Mutations in a minibinder against a plasmid pRiA4b Orf3-like protein

The target was the plasmid pRiA4b Orf3-like domain-containing protein.

Target sequence: MAKKAPTAIYQLKISLRDARPPIWRRLLVADTTTLAKLHEIIQIAMGWENYHLHQFITDRTFYGKPSADDWDEVLDERKYTLAQIAPTLKQKFQYEYDFGDGWRHDVLVEKILAPEPKQKYPVCIKGKRACPPENVGGVWGYEEFVAAIQDPAHLEHDSYLDWVGGEFDPEAFALAQINEELGEL

Starting binder sequence: SVEWYAREISKLRQEIEHYEELQRQDPGRYELFSAVLAKDYAKLGRLRREYAVELRRARRHGHHHR

Folding the sequences together gives this model.
């Protein structure tokens, strides 16, 4: 089946809310990108492992995977595109991942551009810092984790390093690897 | 707000159910999932206590809407 051709490219800045120092990514994505696809793109660009629940929030509207739960009016993320939910330059919306740890991402529409003929989309063009480890306990847990692994005298130094797999660099940002994975979508 | 707590509690209950299903599907990682679930259940308890406080506060001030 023919894919819907993009008429515009959105430049998005995705920032992990309350993370200090800032953890963020800058992406170029087609305006026709569904929210279901955008979820996959954000997971790869950030470095999340995609085994928790998520949702998008724009104003008072929630988008995600529909459930039998009648409590939440959650719209089907497969049926809405980026252009439909964020048609305005400088518009912001939220992406929340892991309802236990509460990772909130601010998504800002920085620019709306014409597609470039030889450019592949989606693509990550810039970013800063590593994704926090899965299940580290949200922003507060991450701050304690980083403090512990950076201080050999910390009581939990060795246990946190063992838990994360031996080493963790909070400043790491692997642009080439992110784009390799984005190319496989 | 009262509505905010209700939504947060609902979302956390959905996440817990999701993880309990993952735990059933992969018994070999039971301990890993149990650690995450214990953290989530503790958070749920905190949210429920804060929600109860917020409900009592809303009842004391809820009659000014006219």
């Amino acid at each position: 089946m023919a894919k819907k051709a993009p008429t515009a490219i959105y430049q998005l800045k995705i920032s992990l809310r309350d993370a200090r120092p800032p953890i963020w990514r800058r992406l170029l994505v087609a305006d026709t990108t569904t929210l279901a696809k955008l979820h996959e793109i954000i997971q790869i660009a950030m470095g999340w492992e995609n085994y928790h629940l998520h949702q998008f929030i724009t104003d008072r509207t929630f988008y995600g995977k529909p459930s039998a739960d009648d409590w939440d009016e959650v719209l089907d993320e497969r049926k809405y595109t980026l252009a439909q939910i964020a048609p305005t330059l400088k518009q912001k919306f939220q992406y929340e991942y892991d309802f236990g740890d509460g990772w909130r991402h601010d998504v800002l529409v920085e620019k709306i551009l014409a597609p470039e003929p030889k450019q592949k989309y989606p693509v990550c063009i810039k970013g800063k810092r590593a994704c926090p480890p899965e299940n580290v306990g949200g922003v507060w847990g991450y701050e304690e984790f980083v403090a512990a692994i950076q201080d050999p005298a910390h009581l939990e130094h060795d246990s946190y390093l063992d838990w994360v797999g031996g080493e963790f660099d909070p400043e790491a940002f692997a642009l080439a690897q992110i784009n390799e994975e984005l190319g496989e979508l | 707000s009262v509505e905010w707590y209700a939504r947060e509690i609902s979302k956390l209950r959905q996440e817990i159910e999701h993880y309990e299903e993952l735990q059933r599907q992969d018994p070999g990682r039971y301990e890993l999932f149990s650690a995450v679930l214990a953290k989530d259940y503790a958070k749920l308890g905190r949210l429920r206590r804060e929600y109860a406080v917020e409900l009592r506060r809303a009842r004391r001030h809820g009659h000014h809407h006219r």

All structures and outcomes here were computed, and no affinity was measured.

1. D40N+K43N changed the binder's second helix, where Asp40 grazed the target's Gly100 and Lys43 hydrogen-bonded to that glycine's backbone. With both mutations made, predicted binding improved greatly, and the pair was carried forward. Both asparagines only brushed Gly100, but the binder's Ser10 gained hydrogen bonds to the backbone of target Asp69 and Trp71, and its Glu15 gained one to the backbone of Phe99. Removing a negative charge near a target loop bearing Asp101 may have helped, although this design alone could not separate the mutations.

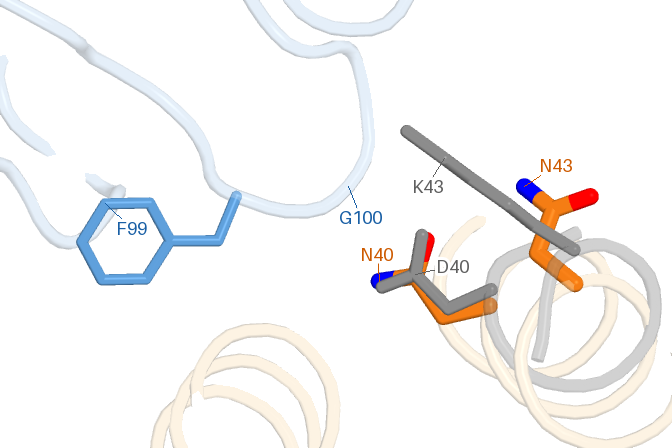
D40N+K43N beside target Phe99 and Gly100, with old side chains gray, new ones orange and target residues blue. Each close-up shows one of several predicted models, with close polar atoms joined by dashes; the text counts only contacts that most of the models share.

2. E3Y+E15I changed the first helix. Glu3 lightly touched target Arg60 and Trp71. Glu15 hydrogen-bonded to the target's His52 and the backbone of Leu53 and Phe99, packed against His52 and Phe99, and lay near Asp98. With this pair, the binder appeared in the model to bind far less tightly. No reliable pose emerged. Isoleucine's side chain cannot form hydrogen bonds, so losing Glu15's links to two target loops was the likelier cause.

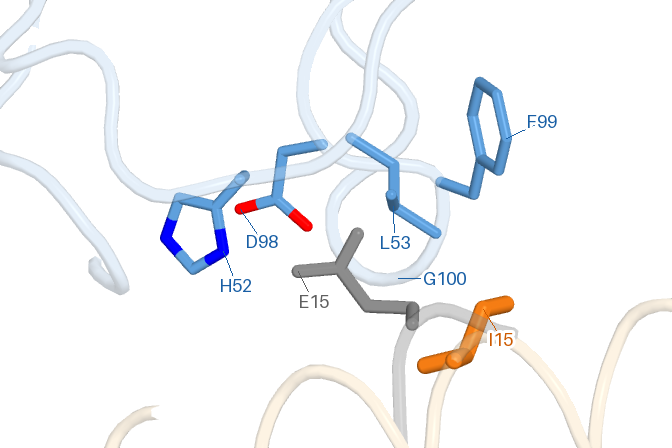
E15I with target His52, Leu53, Asp98, Phe99 and Gly100.

3. L12V+E17T replaced Leu12, which skimmed target Phe99 and Gly100, and Glu17, which sat near the like-charged target Asp69. With these present, the binder's predicted hold loosened sharply, and its placement became uncertain. The old contacts did not explain this. Both new residues branch at the beta carbon and suit a helix less well, so they may have unsettled the first helix.

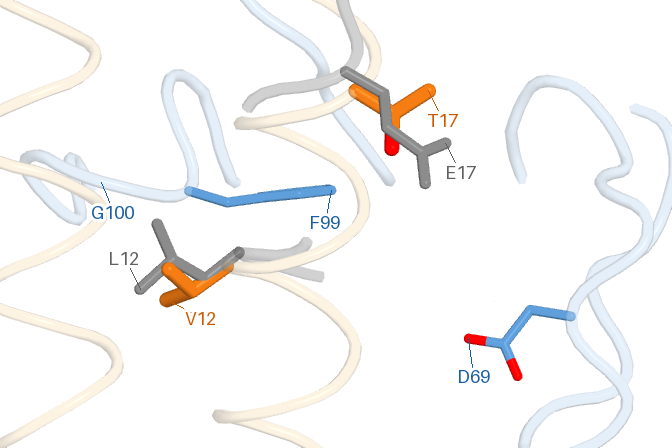
L12V+E17T with target Asp69, Phe99 and Gly100.

4. Q14E+E15R altered Gln14, which packed against target Asp69 and hydrogen-bonded to Asp70, and Glu15, with its bonds to His52 and the nearby target backbone. When the binder carried both, its computed affinity fell steeply, and the complex could not be modelled with confidence. Glutamate at 14 would face two aspartates. Arginine at 15 might seem suited to target Asp98, but it is longer than glutamate and cannot accept hydrogen bonds as a carboxylate does. Either could have been responsible.

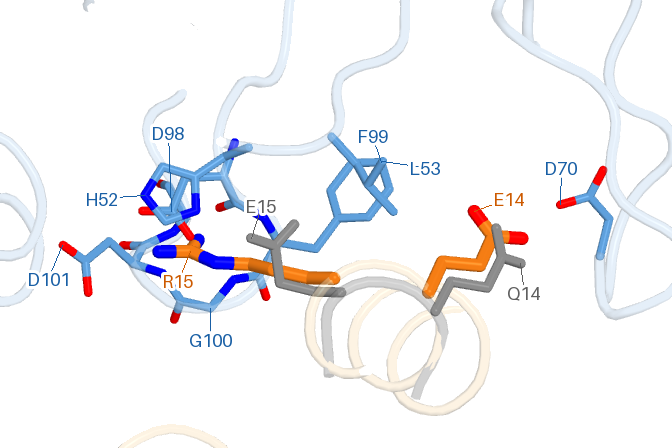
Q14E+E15R laid onto the earlier design's pose, with target residues including His52, Asp70, Asp98 and Phe99.

5. R29S shortened an arginine in the binder's loop between the helices that made only glancing contact with target Tyr51. Following this mutation, the target was predicted to be bound far worse than by the best design so far. There was no dependable pose, a result so small a contact could not account for. Arg29 may have supported the binder's own loop or offset the target's negative charge.

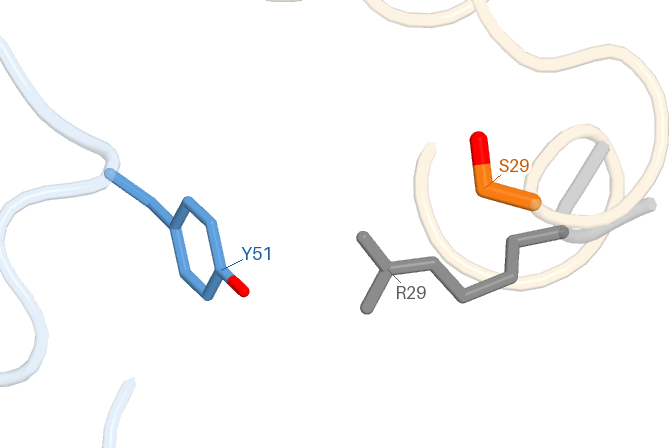
R29S laid onto the earlier design's pose, beside target Tyr51.

6. E3D+E15R shortened Glu3, at the edge of target Arg60 and Trp71, and again replaced Glu15 beside target His52 and Phe99. With these made, modelled binding was badly compromised, and no convincing arrangement was found. Aspartate preserved the charge at a peripheral position, so suspicion fell on position 15, though it was never mutated alone.

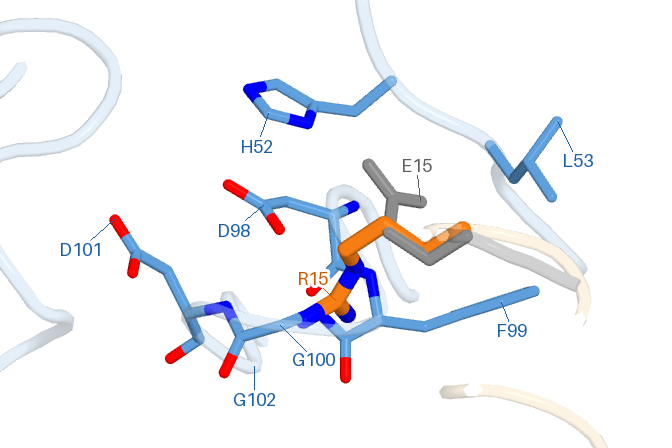
E15R laid onto the earlier design's pose, with target residues including His52, Leu53, Asp98 and Phe99.

7. K11N+H18Q changed two residues on the first helix's binding face. Lys11 formed a salt bridge with target Glu96 and lay against Phe99, while His18 hydrogen-bonded to the backbone of target Tyr51 and packed against His52 and Leu53. With this pair, the binder was predicted to bind much less tightly and had no well-defined position. Asparagine lacks lysine's charge and reach, and glutamine lacks histidine's flat ring, so both sites probably suffered.

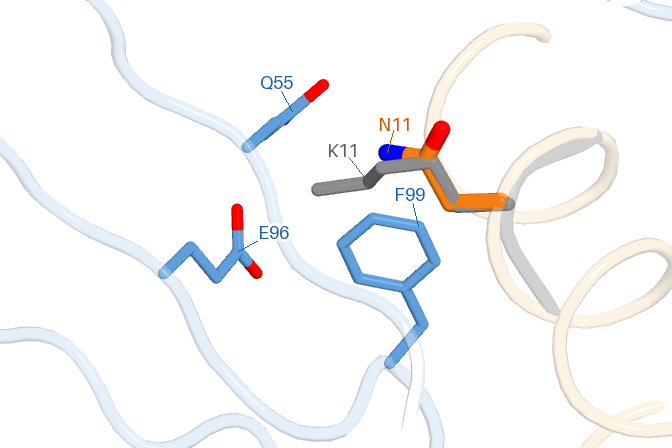
K11N laid onto the earlier design's pose, with target Gln55, Glu96 and Phe99.

8. R29V put a small hydrophobic residue in place of the loop arginine that grazed target Tyr51. With valine present, the expected hold on the target loosened greatly, leaving no trustworthy pose. A polar and a nonpolar replacement had now each fared poorly alone, suggesting that arginine's length or charge mattered in a way the contacts did not show.

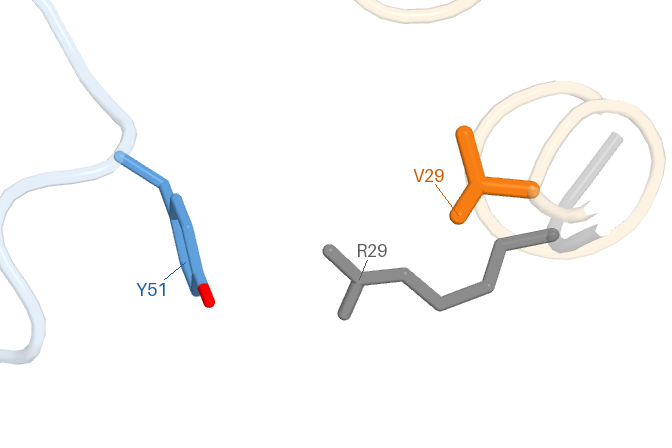
R29V laid onto the earlier design's pose, beside target Tyr51.

9. E8K+K39E reversed two charges. Glu8 lay near target Glu96, while Lys39 formed a salt bridge with target Asp101 and a hydrogen bond to the backbone of Asn135. When the binder carried both reversals, predicted affinity dropped a long way, and the docking was uncertain. Lysine at 8 might have relieved a repulsion, but glutamate at 39 would turn a salt bridge into one and could not donate the hydrogen bond, making it the more plausible cause.

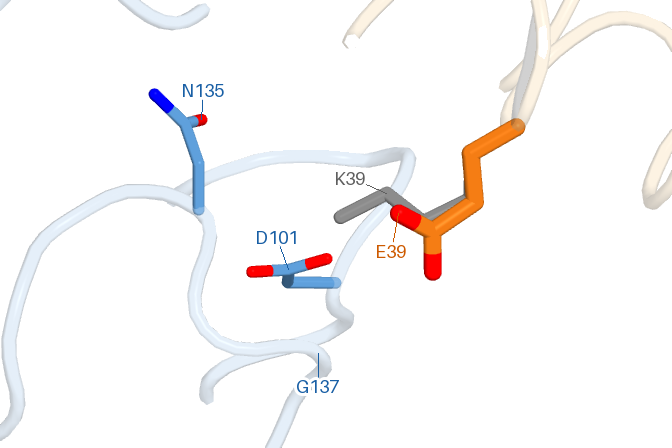
K39E laid onto the earlier design's pose, with target Asp101, Asn135 and Gly137.

10. E3A trimmed the glutamate that brushed target Arg60 and Trp71. Following this mutation, the target was predicted to be bound about as well as by the best design so far, which stayed in place. Alanine retained only a light touch on Trp71. Glu3's side chain thus seemed dispensable, adding to the case against the position 15 mutations in designs 2 and 6.

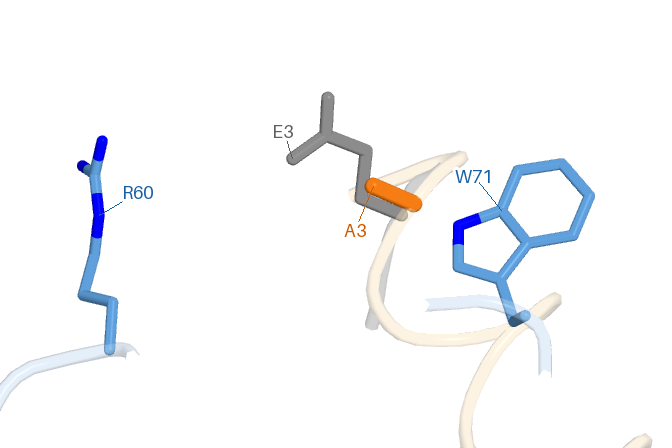
E3A with target Arg60 and Trp71.

11. L12R introduced a positive charge where leucine skimmed target Phe99 and Gly100. With it made, computed binding was severely compromised. Arginine touched the same residues just as lightly, but the binder's Tyr19 stopped packing against target Tyr51, and its Lys39 lost the bond to the Asn135 backbone. These distant losses suggested a shift in how the helices sat on the target.

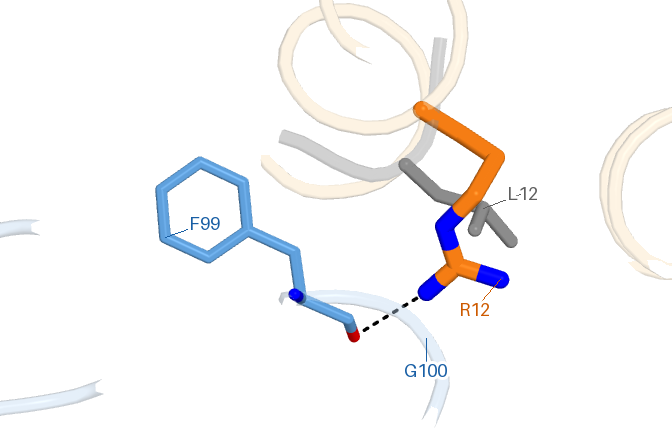
L12R with target Phe99 and Gly100.

12. L12Y placed an aromatic ring at the same position, in place of leucine's slight contact with target Phe99 and Gly100. With tyrosine, the binder appeared in the prediction to bind far less tightly. The new residue packed against Gly100 and hydrogen-bonded to its backbone, yet the binder's Tyr19 again lost its packing with target Tyr51. Leucine's shape may have set the helices in a way that added local contacts could not replace.

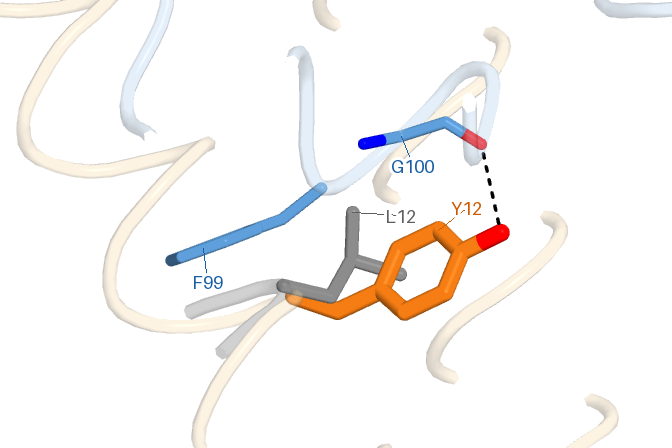
L12Y with target Phe99 and Gly100.

13. H18Y+K39E enlarged His18, which fitted against target Tyr51, His52 and Leu53, and reversed Lys39, the partner of target Asp101 and Asn135. With both present, the modelled hold loosened markedly, and no credible pose remained. Tyrosine may have been too large for the histidine's site, but K39E, shared with design 9, could have been enough.

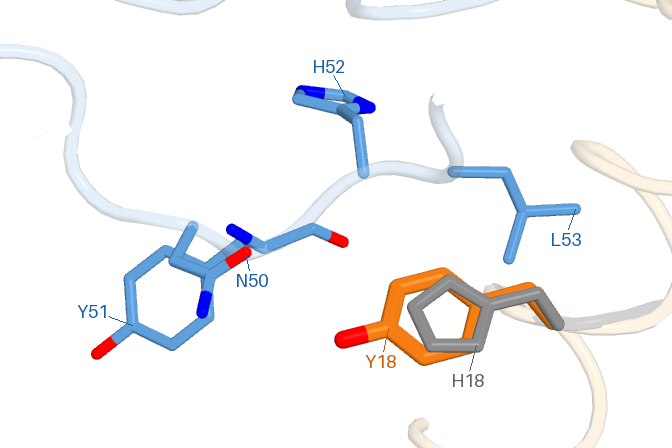
H18Y laid onto the earlier design's pose, with target Asn50, Tyr51, His52 and Leu53.

14. N43K returned the starting lysine to a position where asparagine only grazed target Gly100. When the binder carried it, predicted affinity rose, and this became the best design so far. Lys43 regained its hydrogen bond to the Gly100 backbone, probably thanks to its longer reach. D40N was now the sole difference from the start, so it accounted for the gain in design 1, which had come despite K43N.

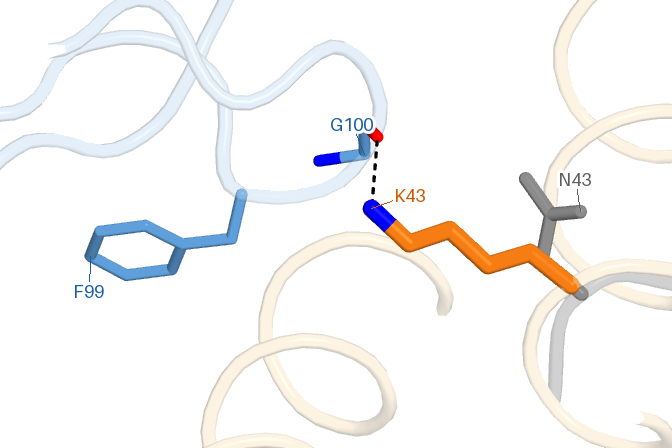
N43K with target Phe99 and Gly100.

15. K11L+R29F made two basic residues hydrophobic: Lys11, which paired with target Glu96 and lay against Phe99, and Arg29, at the fringe of target Tyr51. Following these mutations, the target was expected to be bound much worse than by the best design so far. The binder could not be placed reliably. Leucine might still pack against Phe99 but could not form the salt bridge. Since other replacements of Arg29 had been costly alone, the loss could not be pinned on position 11.

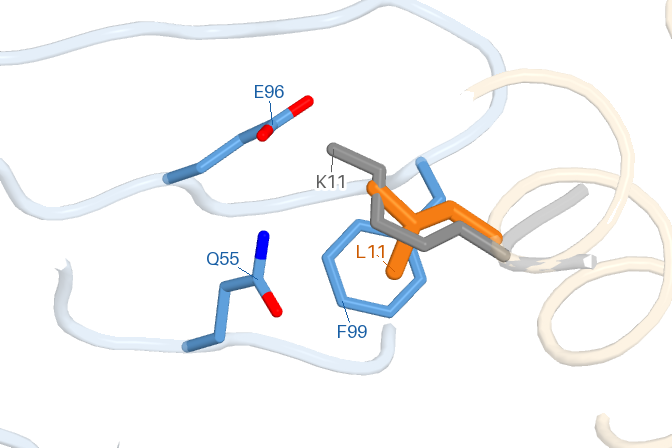
K11L laid onto the earlier design's pose, with target Gln55, Glu96 and Phe99.

16. Y19I+K39R replaced Tyr19, which packed against target Tyr51 and His52 and hydrogen-bonded to the latter, and Lys39, which engaged target Asp101 and the Asn135 backbone. With both made, predicted binding improved, and the pair was carried forward. Arg39 kept both of lysine's interactions, while Ile19 barely reached Tyr51 and His52. The binder's Leu22 and Phe33 now packed against Tyr51, and its Gln14 gained a hydrogen bond to the backbone of target Asp69. The smaller residue at 19 may have let Tyr51 settle against those hydrophobic neighbors, or arginine may have held its partners better; neither mutation was tested alone.

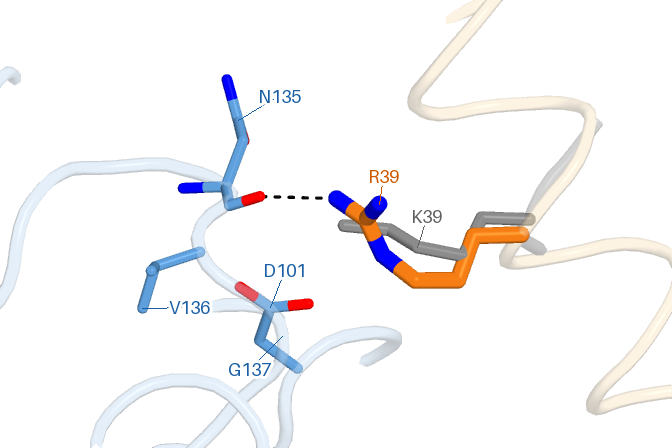
K39R with target Asp101, Asn135, Val136 and Gly137.

17. R29Y+F33E changed Arg29, which brushed target Tyr51, and Phe33, which packed against it from the second helix. With this pair, the binder was computed to bind far less tightly, without a dependable pose. Glutamate would put a charge where an aromatic ring had covered Tyr51, and the loss of Arg29 probably contributed as well.

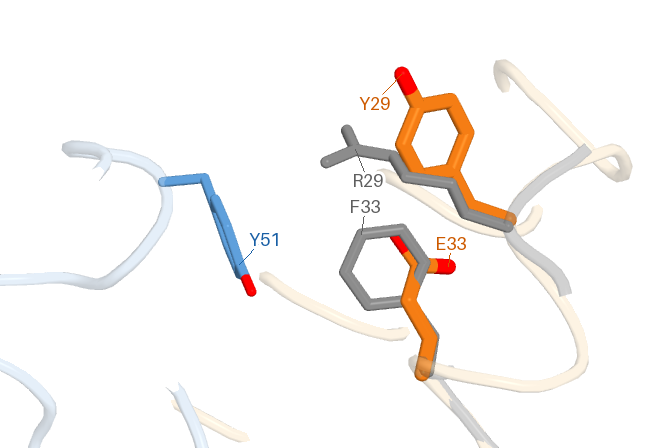
R29Y+F33E laid onto the earlier design's pose, beside target Tyr51.

The best design overall was design 16, which differed from the start by Y19I+K39R+D40N. It had a confidently modelled interface and was predicted to bind far better than the starting binder.

Final binder sequence: SVEWYAREISKLRQEIEHIEELQRQDPGRYELFSAVLARNYAKLGRLRREYAVELRRARRHGHHHR

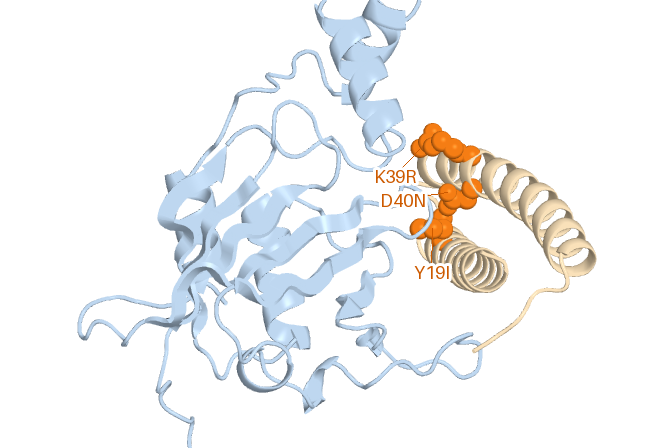
The final complex, with the target pale blue, the binder pale orange and side chains that differ from the start shown as orange spheres.

Against this target, the predictions favored a binder that met its acidic residues with long basic side chains: Lys11 for Glu96 and arginine or lysine at 39 for Asp101, along with Lys43 reaching the Gly100 backbone. The clearest gain came from neutral asparagine in place of aspartate at binder position 40. On the first helix, the favored designs kept Glu15 bonded to target His52 and the neighboring backbone, His18 against target residues 51 to 53, and polar Gln14 beside target Asp69 and Asp70. Support for positions 11, 14, 15, 18 and 39 came from paired mutations and was therefore less direct.

In the best design, target Tyr51 lay against the binder's hydrophobic Leu22 and Phe33, with isoleucine at 19. Binder Ala6, Arg7, Ser10 and Val36 also made contacts, with target Trp71, Phe62 and Asp72, Asp69, and Asn135 respectively, but were never varied. Position 3 tolerated alanine. The predictions argued against acidic residues at binder positions 39 and 40, and probably at 14 and 33, and against replacing Leu12 or Arg29, which mattered far more than their slight contacts suggested.